# Fitting a minibinder to a Streptomyces cupin

How do you hold on to a site where charged, polar and greasy groups sit side by side? That is the problem posed by our target, a cupin from Streptomyces. Its strands mix histidines with hydrophobic side chains, while its loops carry arginines and glutamates. A binder has to cover nonpolar surface without burying polar groups that have no partner.

Here is the target: MTNQKQCTVVRNGSYQGVQGGSFATGISARSAGALALCLHQLVMAAGSRGRPHLHEGHESAIFIQSGQVEVWHGPDLTEHVTLHAGDYIHIPADTPHLPVNTGDQDMVCLVARTDPQEQEGVRLLDLPAWLATRVGPLTVGNG

And here is our starting minibinder, 64 residues long: LKITNQEVKERAQELMDEEGYTAEEAVEAIVEENGLDEEERAEVIEINFDYDEDGELFLDFFMQ

Predicted starting complex, target first:
């Protein structure tokens, strides 16, 4: 969909996916007619983790608004960093990564990606055995 | 694809939180609402859901 070069405001006046949910609508092809990118808020519950994955052909820029998150990344997920509120991470296209919130507070971040449909192109990866022993089984977030 | 992964996650969360659906019921509702065929249904489950230690389906969000 192509816009006529007007600014579109997306307002999160309702909190569906903002305070208590796992998602918050932001900028995308669907919400704003974006052609090249998205920007949305993600809440990752305390004690939870994602699944190892990458985004084919799409890079991401992520800003941590609150809380903290550990990210295993790179080939075989051998690289590791802890991000705190105020930190940014750039994740190149096709780069394996696994987020883990080992804290006792929710982590809130903004995710920009060069995918206007947000999560199209996800490729799930196996969790290496050595890492599984460190991060434990997948858990439903602490409610 | 008739529905994006983000749309699946948002709709599933709405059904489960507001309508009391199980994750399995949410999947079936999404399939019916969007006319998904078997291959599309399988992809929806693989990308957006997983199973916990007890074998129960749950909606899986992950940081990008």
């Amino acid at each position: 969909m192509t816009n006529q070069k007007q600014c579109t405001v997306v307002r999160n006046g309702s909190y569906q996916g903002v305070q208590g949910g796992s998602f918050a609508t932001g900028i995308s092809a669907r919400s704003a007619g974006a052609l090249a990118l998205c920007l949305h808020q993600l809440v990752m519950a305390a004690g939870s983790r994602g699944r190892p994955h990458l985004h084919e052909g799409h890079e991401s820029a992520i800003f941590i608004q609150s809380g903290q998150v550990e990210v295993w990344h790179g080939p075989d997920l051998t690289e590791h960093v802890t991000l705190h509120a105020g930190d940014y991470i750039h994740i190149p296209a096709d780069t394996p990564h696994l987020p883990v919130n080992t804290g006792d507070q929710d982590m809130v971040c903004l995710v920009a990606r060069t995918d206007p449909q947000e999560q199209e192109g996800v490729r799930l990866l196996d969790l290496p055995a050595w890492l599984a022993t460190r991060v434990g089984p997948l858990t439903v977030g602490n409610g | 694809l008739k529905i994006t992964n983000q749309e699946v996650k948002e709709r599933a969360q709405e059904l489960m939180d507001e309508e009391g659906y199980t994750a399995e019921e949410a999947v079936e509702a999404i399939v019916e609402e969007n006319g998904l065929d078997e291959e599309e249904r399988a992809e929806v489950i693989e990308i957006n859901f997983d199973y916990d230690e007890d074998g129960e389906l749950f909606l899986d969000f992950f940081m990008q």

Every structure and verdict you will meet is computed rather than measured. Each design makes substitutions in the current lead, the best binder so far, which at first is the starting sequence.

## Design 1

We begin with Q13->F/E46->D/F58->Y/D60->Y, which is predicted to bind far more loosely than the current lead. In the lead, binder loop residue D60 forms a salt bridge with target R51, E46 touches target R51 and L124, and F58 rests on target L138 and V140. Binder Q13 hardly participates. Losing the charge at position 60 could be costly, but the variant has no reliable pose, and we cannot separate the substitutions.

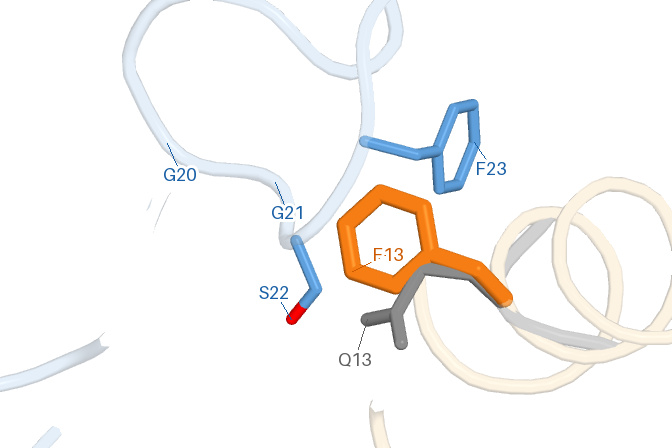
Q13->F laid onto the lead's pose near target S22 and F23, with the old side chain gray, the new one orange and target residues blue. In every panel, a dashed line is a polar contact in that particular model; a bond that most other predictions lack is treated as absent in the text.

## Design 2

According to the prediction, N5->K/Q13->M/E53->F/D60->I makes the binder much worse at holding the target. Binder N5, in the first helix, hydrogen bonds to target Q119 and E120, an arrangement a long lysine may not reproduce. Isoleucine, meanwhile, cannot replace the salt bridge to target R51. Both explanations are inferences, since no dependable complex emerges.

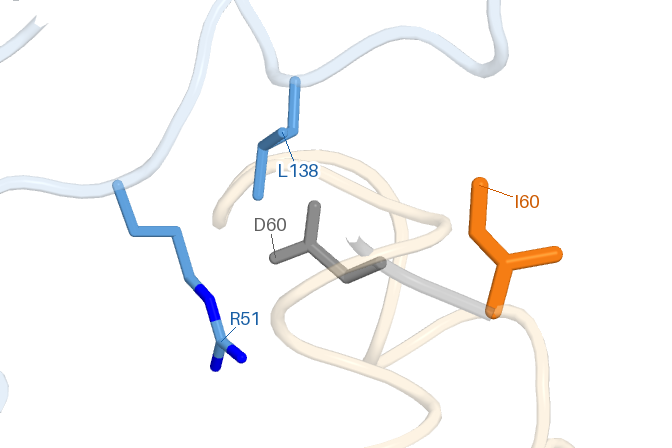
D60->I overlaid on the lead's pose, beside target R51 and L138.

## Design 3

Our model suggests that D50->I/D60->E severely hinders recognition of the target. Both binder aspartates, one in the first strand and one in a loop, pair with target R51. Here one charge disappears and the other moves outward by a methylene group. That may spoil the fit around the arginine, although the new pose is too uncertain to tell.

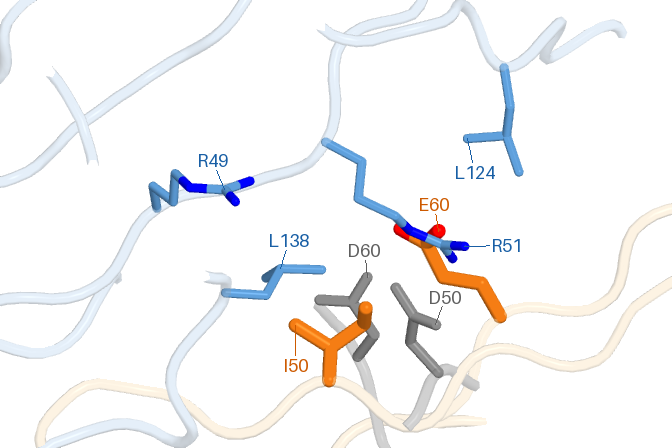
D50->I/D60->E placed on the lead's pose, with target R49, R51, L124 and L138.

## Design 4

Next comes D50->Q/Q64->H, probably a neutral change by the calculation. Binder Q50 gives up the salt bridge but still lies against target R51 and L138. At the binder's tip, where glutamine only brushed the target, histidine hydrogen bonds to target H40 and, through its backbone, H53. Either that salt bridge is dispensable or the gains offset its loss.

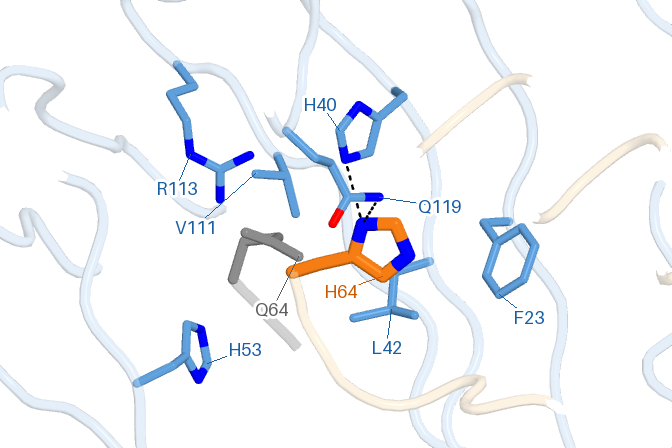
Q64->H among target H40, L42, H53 and R113.

## Design 5

The Q6->Y/D50->Q variant's predicted binding parallels that of the current lead. In the binder's first helix, tyrosine trades a hydrogen bond to target Q119 for bonds to T25 and contact with F23. Binder position 50 again loses its salt bridge with no net penalty, which suggests that this charge is optional.

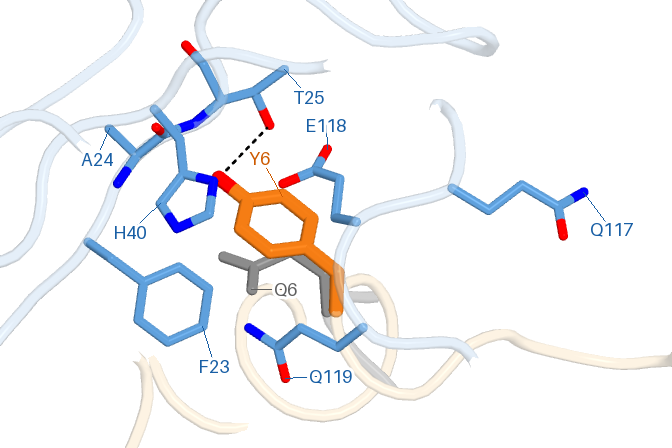
Q6->Y beside target F23, T25, E118 and Q119.

## Design 6

Modelled with the target, N48->D/F58->V/F61->G/F62->V is seemingly a far weaker binder. In the lead, binder F58 covers target L138 and V140, and F61 covers target S22 and F23, while binder N48 and F62 make only glancing contact. Stripping out so much aromatic surface plausibly costs packing, and glycine may loosen the loop. We get no trustworthy pose to check.

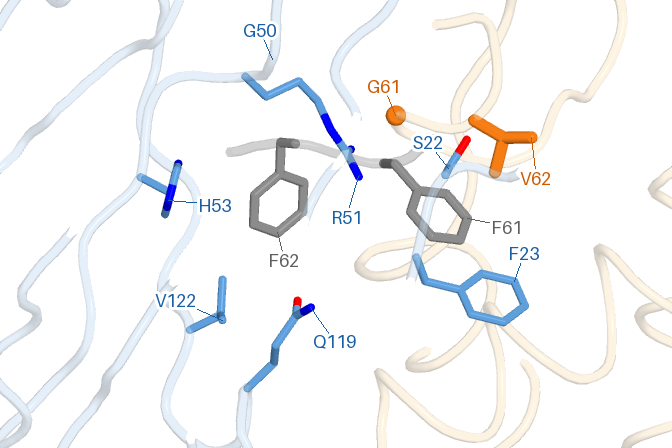
F61->G/F62->V superimposed on the lead's pose, near target S22, F23, G50 and H53.

## Design 7

As for D60->Y/Q64->R, the computed binding is far looser, with no settled placement. Once more the binder loses the D60 salt bridge to target R51. Arginine at its tip would also bring a bulky positive group near target R113. Either substitution could be responsible.

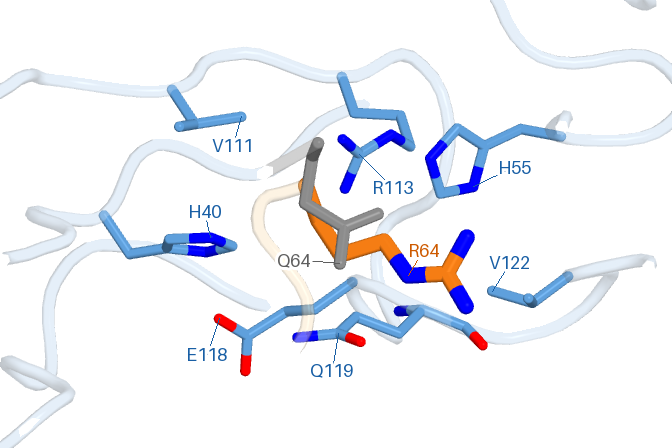
Q64->R laid onto the lead's pose, with target H40, H55 and R113.

## Design 8

The prediction has Q13->K/M63->Y leaving the binder no better or worse at holding the target. Binder position 13 stays peripheral. In the tail, M63 only grazed target H53, whereas tyrosine lies against target H53, Q119, V122 and L124 and hydrogen bonds to R51. But the pose shifts, and binder E7 loses its salt bridge to target R30, as F61 loses touch with target S22. Gains and losses may cancel.

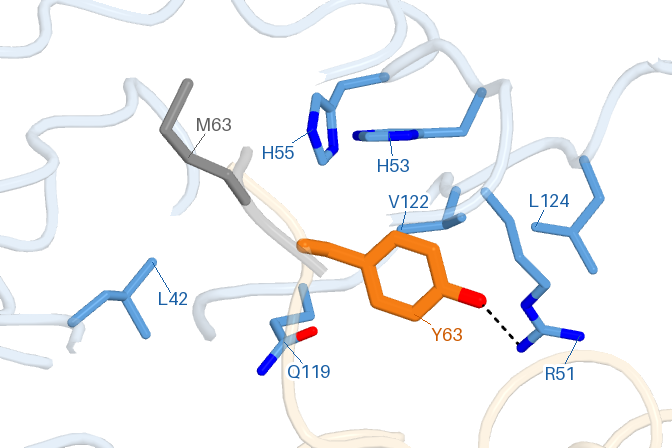
M63->Y among target R51, H53, Q119, V122 and L124.

## Design 9

Our model suggests that E7->I/E46->Q has little effect on recognition. Isoleucine in the binder's first helix keeps contact with target R30 without the salt bridge. In the third helix, binder Q46 still touches target L124 and bonds to R51 through its backbone. Neither negative charge appears essential.

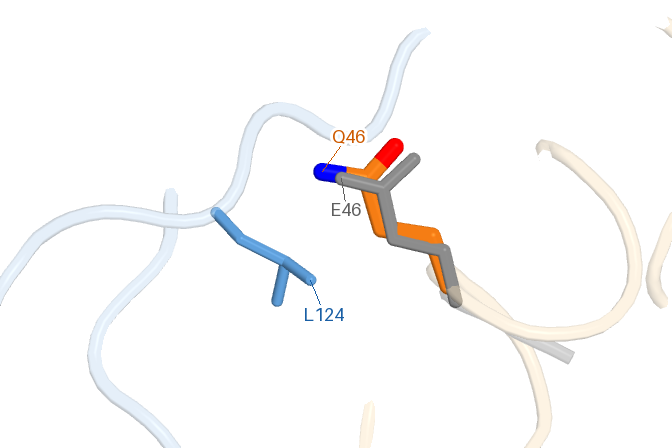
E46->Q next to target L124.

## Design 10

For E10->A/F58->Y, the computed verdict is probably neutral. Alanine gives up the glutamate's contacts with target F23, T25 and R30, and tyrosine in the second strand keeps target V140 but loses L138. Binder K9 and Q13 now reach target F23 and S22, respectively, perhaps compensating. Our starting sequence is still the current lead.

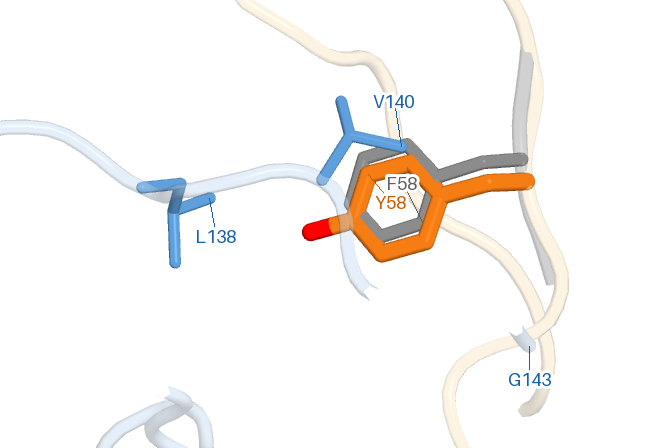
F58->Y near target L138, V140 and G143.

## Design 11

In predicted binding, F49->D/E53->W falls far short of the current lead. Binder F49 scarcely meets target R51, and binder E53 leans on target P137. Those modest contacts do not explain the drop, and the variant cannot be placed reliably. Possibly aspartate, a poor strand former, disturbs the binder's own fold.

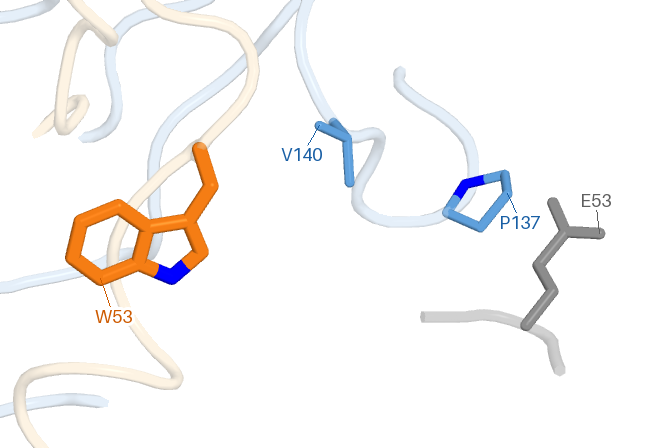
E53->W overlaid on the lead's pose, beside target P137 and V140.

## Design 12

The I47->W/F61->M variant, modelled in complex, seems a weaker binder. Binder I47, in the third helix, sits against target L124 while its backbone bonds to target R51. Tryptophan may be too large there, and methionine may cover target S22 and F23 less well than a ring does. The new pose is too doubtful to decide.

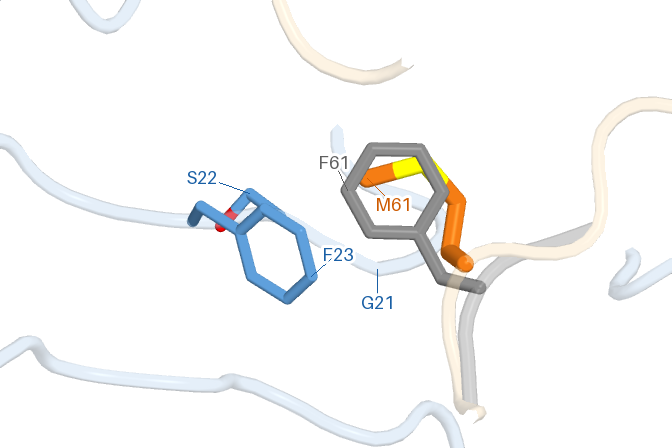
F61->M beside target G21, S22 and F23.

## Design 13

With F62->Y/Q64->M, the binder is predicted to bind more tightly. Both tail positions previously made only faint contact. Now binder Y62 nestles against target L42, M44, S48 and G50 and hydrogen bonds to the backbone of A45. Binder M64 touches target I62 and P99, while its backbone bonds to target H53, H55, H97 and R113.

Notice the division of labor: methionine appears to suit the nonpolar wall, leaving the main chain to satisfy the polar groups. Hydrogen bonds also rearrange elsewhere, so neither substitution gets sole credit. We carry both forward in the new lead.

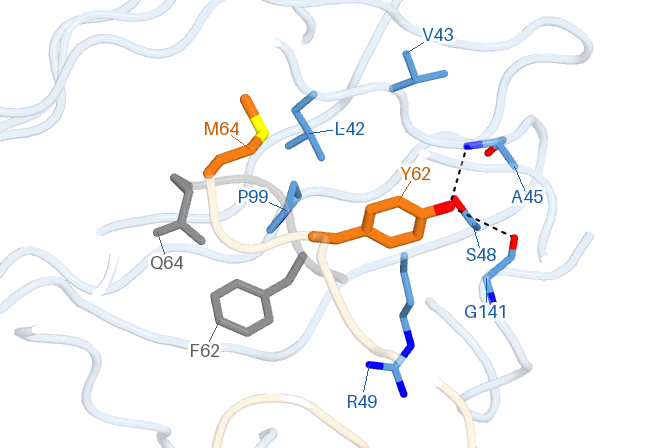
F62->Y/Q64->M with target L42, A45, S48 and P99.

## Design 14

According to the prediction, F61->Y/M63->F holds the target about as well as the current lead. Binder Y61 keeps the same contacts with target G21, S22 and F23. Binder F63 retains methionine's packing against target H53, V122 and L124, adding Q119 and a backbone bond to R113. The extra contacts bring no clear gain, and the lead stands.

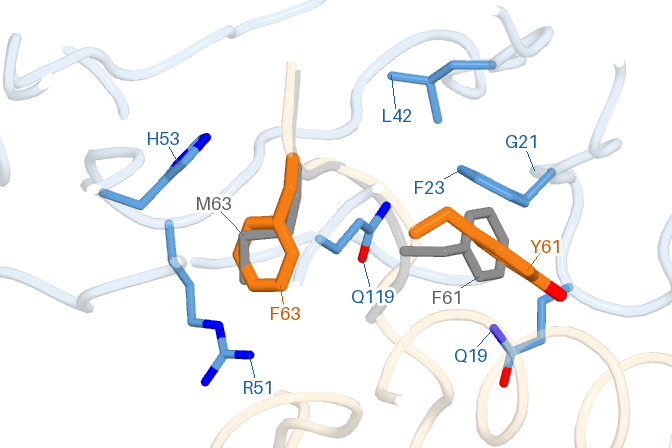
F61->Y/M63->F near target G21, F23, H53 and Q119.

## Design 15

Our model suggests that K9->M/E46->Q/D50->E/D52->H greatly hinders recognition, leaving no credible pose. Binder K9 and D52 have little target contact in the lead, and E46->Q was tolerated earlier. One suspect is the longer acid at binder position 50, beside target R51. Yet similarly sized glutamine was accepted there, so the contacts leave this unresolved.

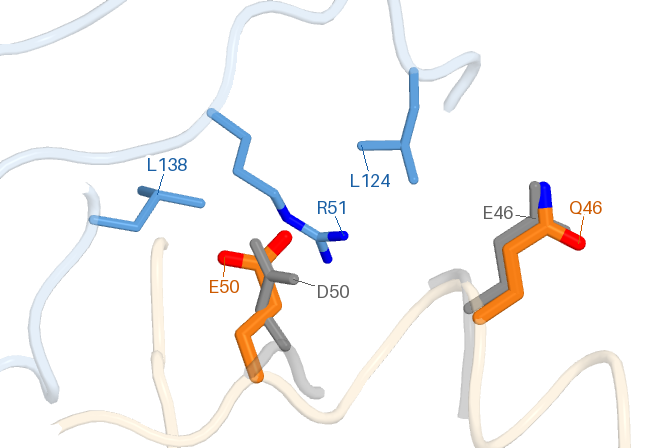
E46->Q/D50->E placed on the lead's pose, with target R51, L124 and L138.

## Design 16

We can annotate F49->E/Y62->W as probably a much worse binder, going by the computation. Binder F49 bonds to target R51 through its backbone, and this is the second poor result involving an acid at that position. Tryptophan might also overfill tyrosine's space beside target L42 and M44. Without a convincing pose, both remain guesses.

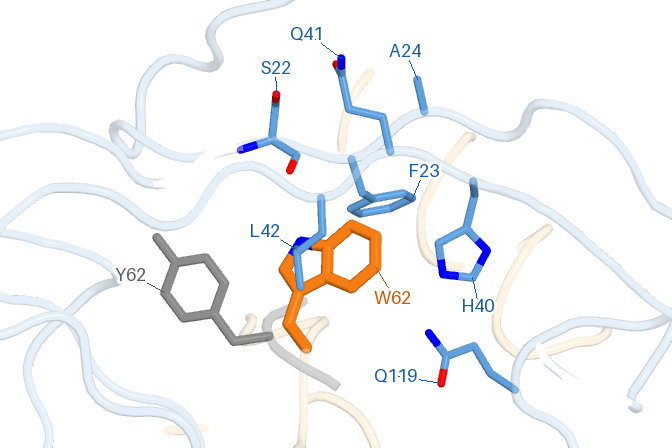
Y62->W superimposed on the lead's pose, near target F23, H40 and L42.

## Design 17

The Q6->M/F61->Y/Y62->I/M63->F variant's predicted binding outperforms the current lead. Binder M6 keeps target F23 and E118 and adds Q119. Binder I62 touches target M44 and G50, giving up tyrosine's hydrogen bond, while Y61 retains only target F23. Binder F63 again adds target Q119 and the backbone bond to R113, though some first-helix contacts disappear.

Because F61->Y/M63->F was neutral by itself, the gain probably involves the nonpolar side chains at 6 or 62, perhaps together with that pair. All four substitutions pass into the new lead.

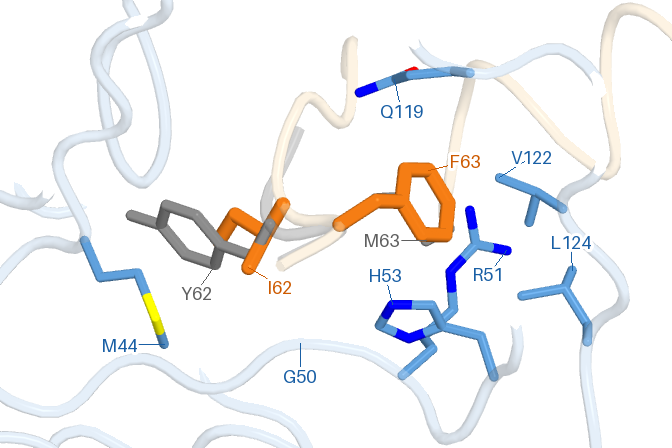
Y62->I/M63->F among target M44, G50, H53, V122 and L124.

## Design 18

Modelled with the target, Y51->K/D54->N is seemingly a stronger binder, and it becomes the current lead. Binder Y51, in the first strand, only skimmed target L138, and loop residue D54 had no stable contact. Neither replacement engages the target steadily. Binder Y61 gains contact with target G17, but the contacts do not really explain the improvement. An indirect effect of charge or conformation is possible.

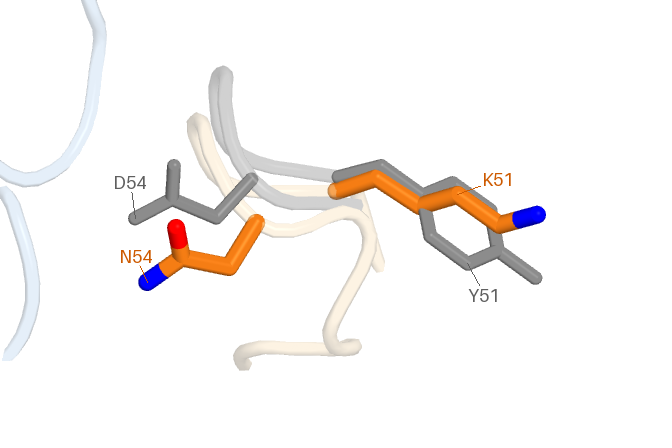
Y51->K/D54->N, with no target residue close enough to draw.

## What this target wants

That last design is our best overall, and is predicted to bind far better than the start. It carries Q6->M/Y51->K/D54->N/F61->Y/F62->I/M63->F/Q64->M.

Here is its sequence: LKITNMEVKERAQELMDEEGYTAEEAVEAIVEENGLDEEERAEVIEINFDKDENGELFLDYIFM

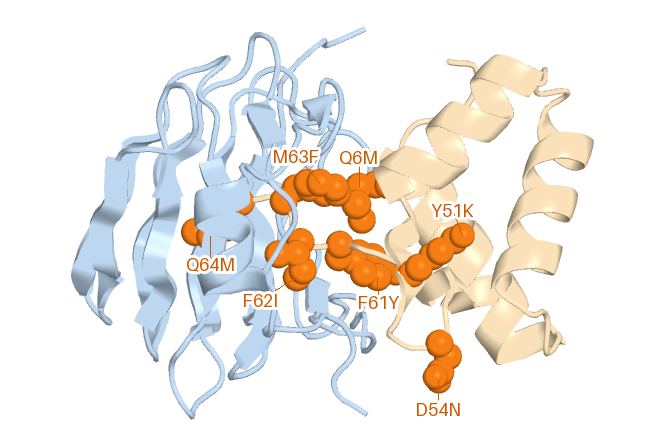
The whole final complex, with the target pale blue, the binder pale orange and side chains that differ from the start as orange spheres.

So what should you take home? The predictions favor a largely hydrophobic binder tail with its backbone free to hydrogen bond. That means an aromatic ring at 61 against target F23, isoleucine or tyrosine at 62 beside target L42 and M44, and phenylalanine or methionine at 63 over target V122 and L124. At 64 they favor methionine, with its backbone meeting the target's histidines and R113.

Around target R51, they favor keeping binder D60 and the backbone bonds from binder positions 46, 47 and 49. Every design that replaces D60 fares far worse, although none changes it alone. In the first helix, the best design keeps binder N5 bonded to target Q119 and E120, with binder M6 packed alongside. The binder's charges at 7, 10, 46 and 50 look negotiable, and its K51 and N54 are worth keeping as a pair.

Finally, the predictions argue against an acid at binder position 49, tryptophan at 47 or 62, arginine at 64, and shrinking the rings at 58 and 61. Each of those warnings comes from combined substitutions, so treat them as provisional.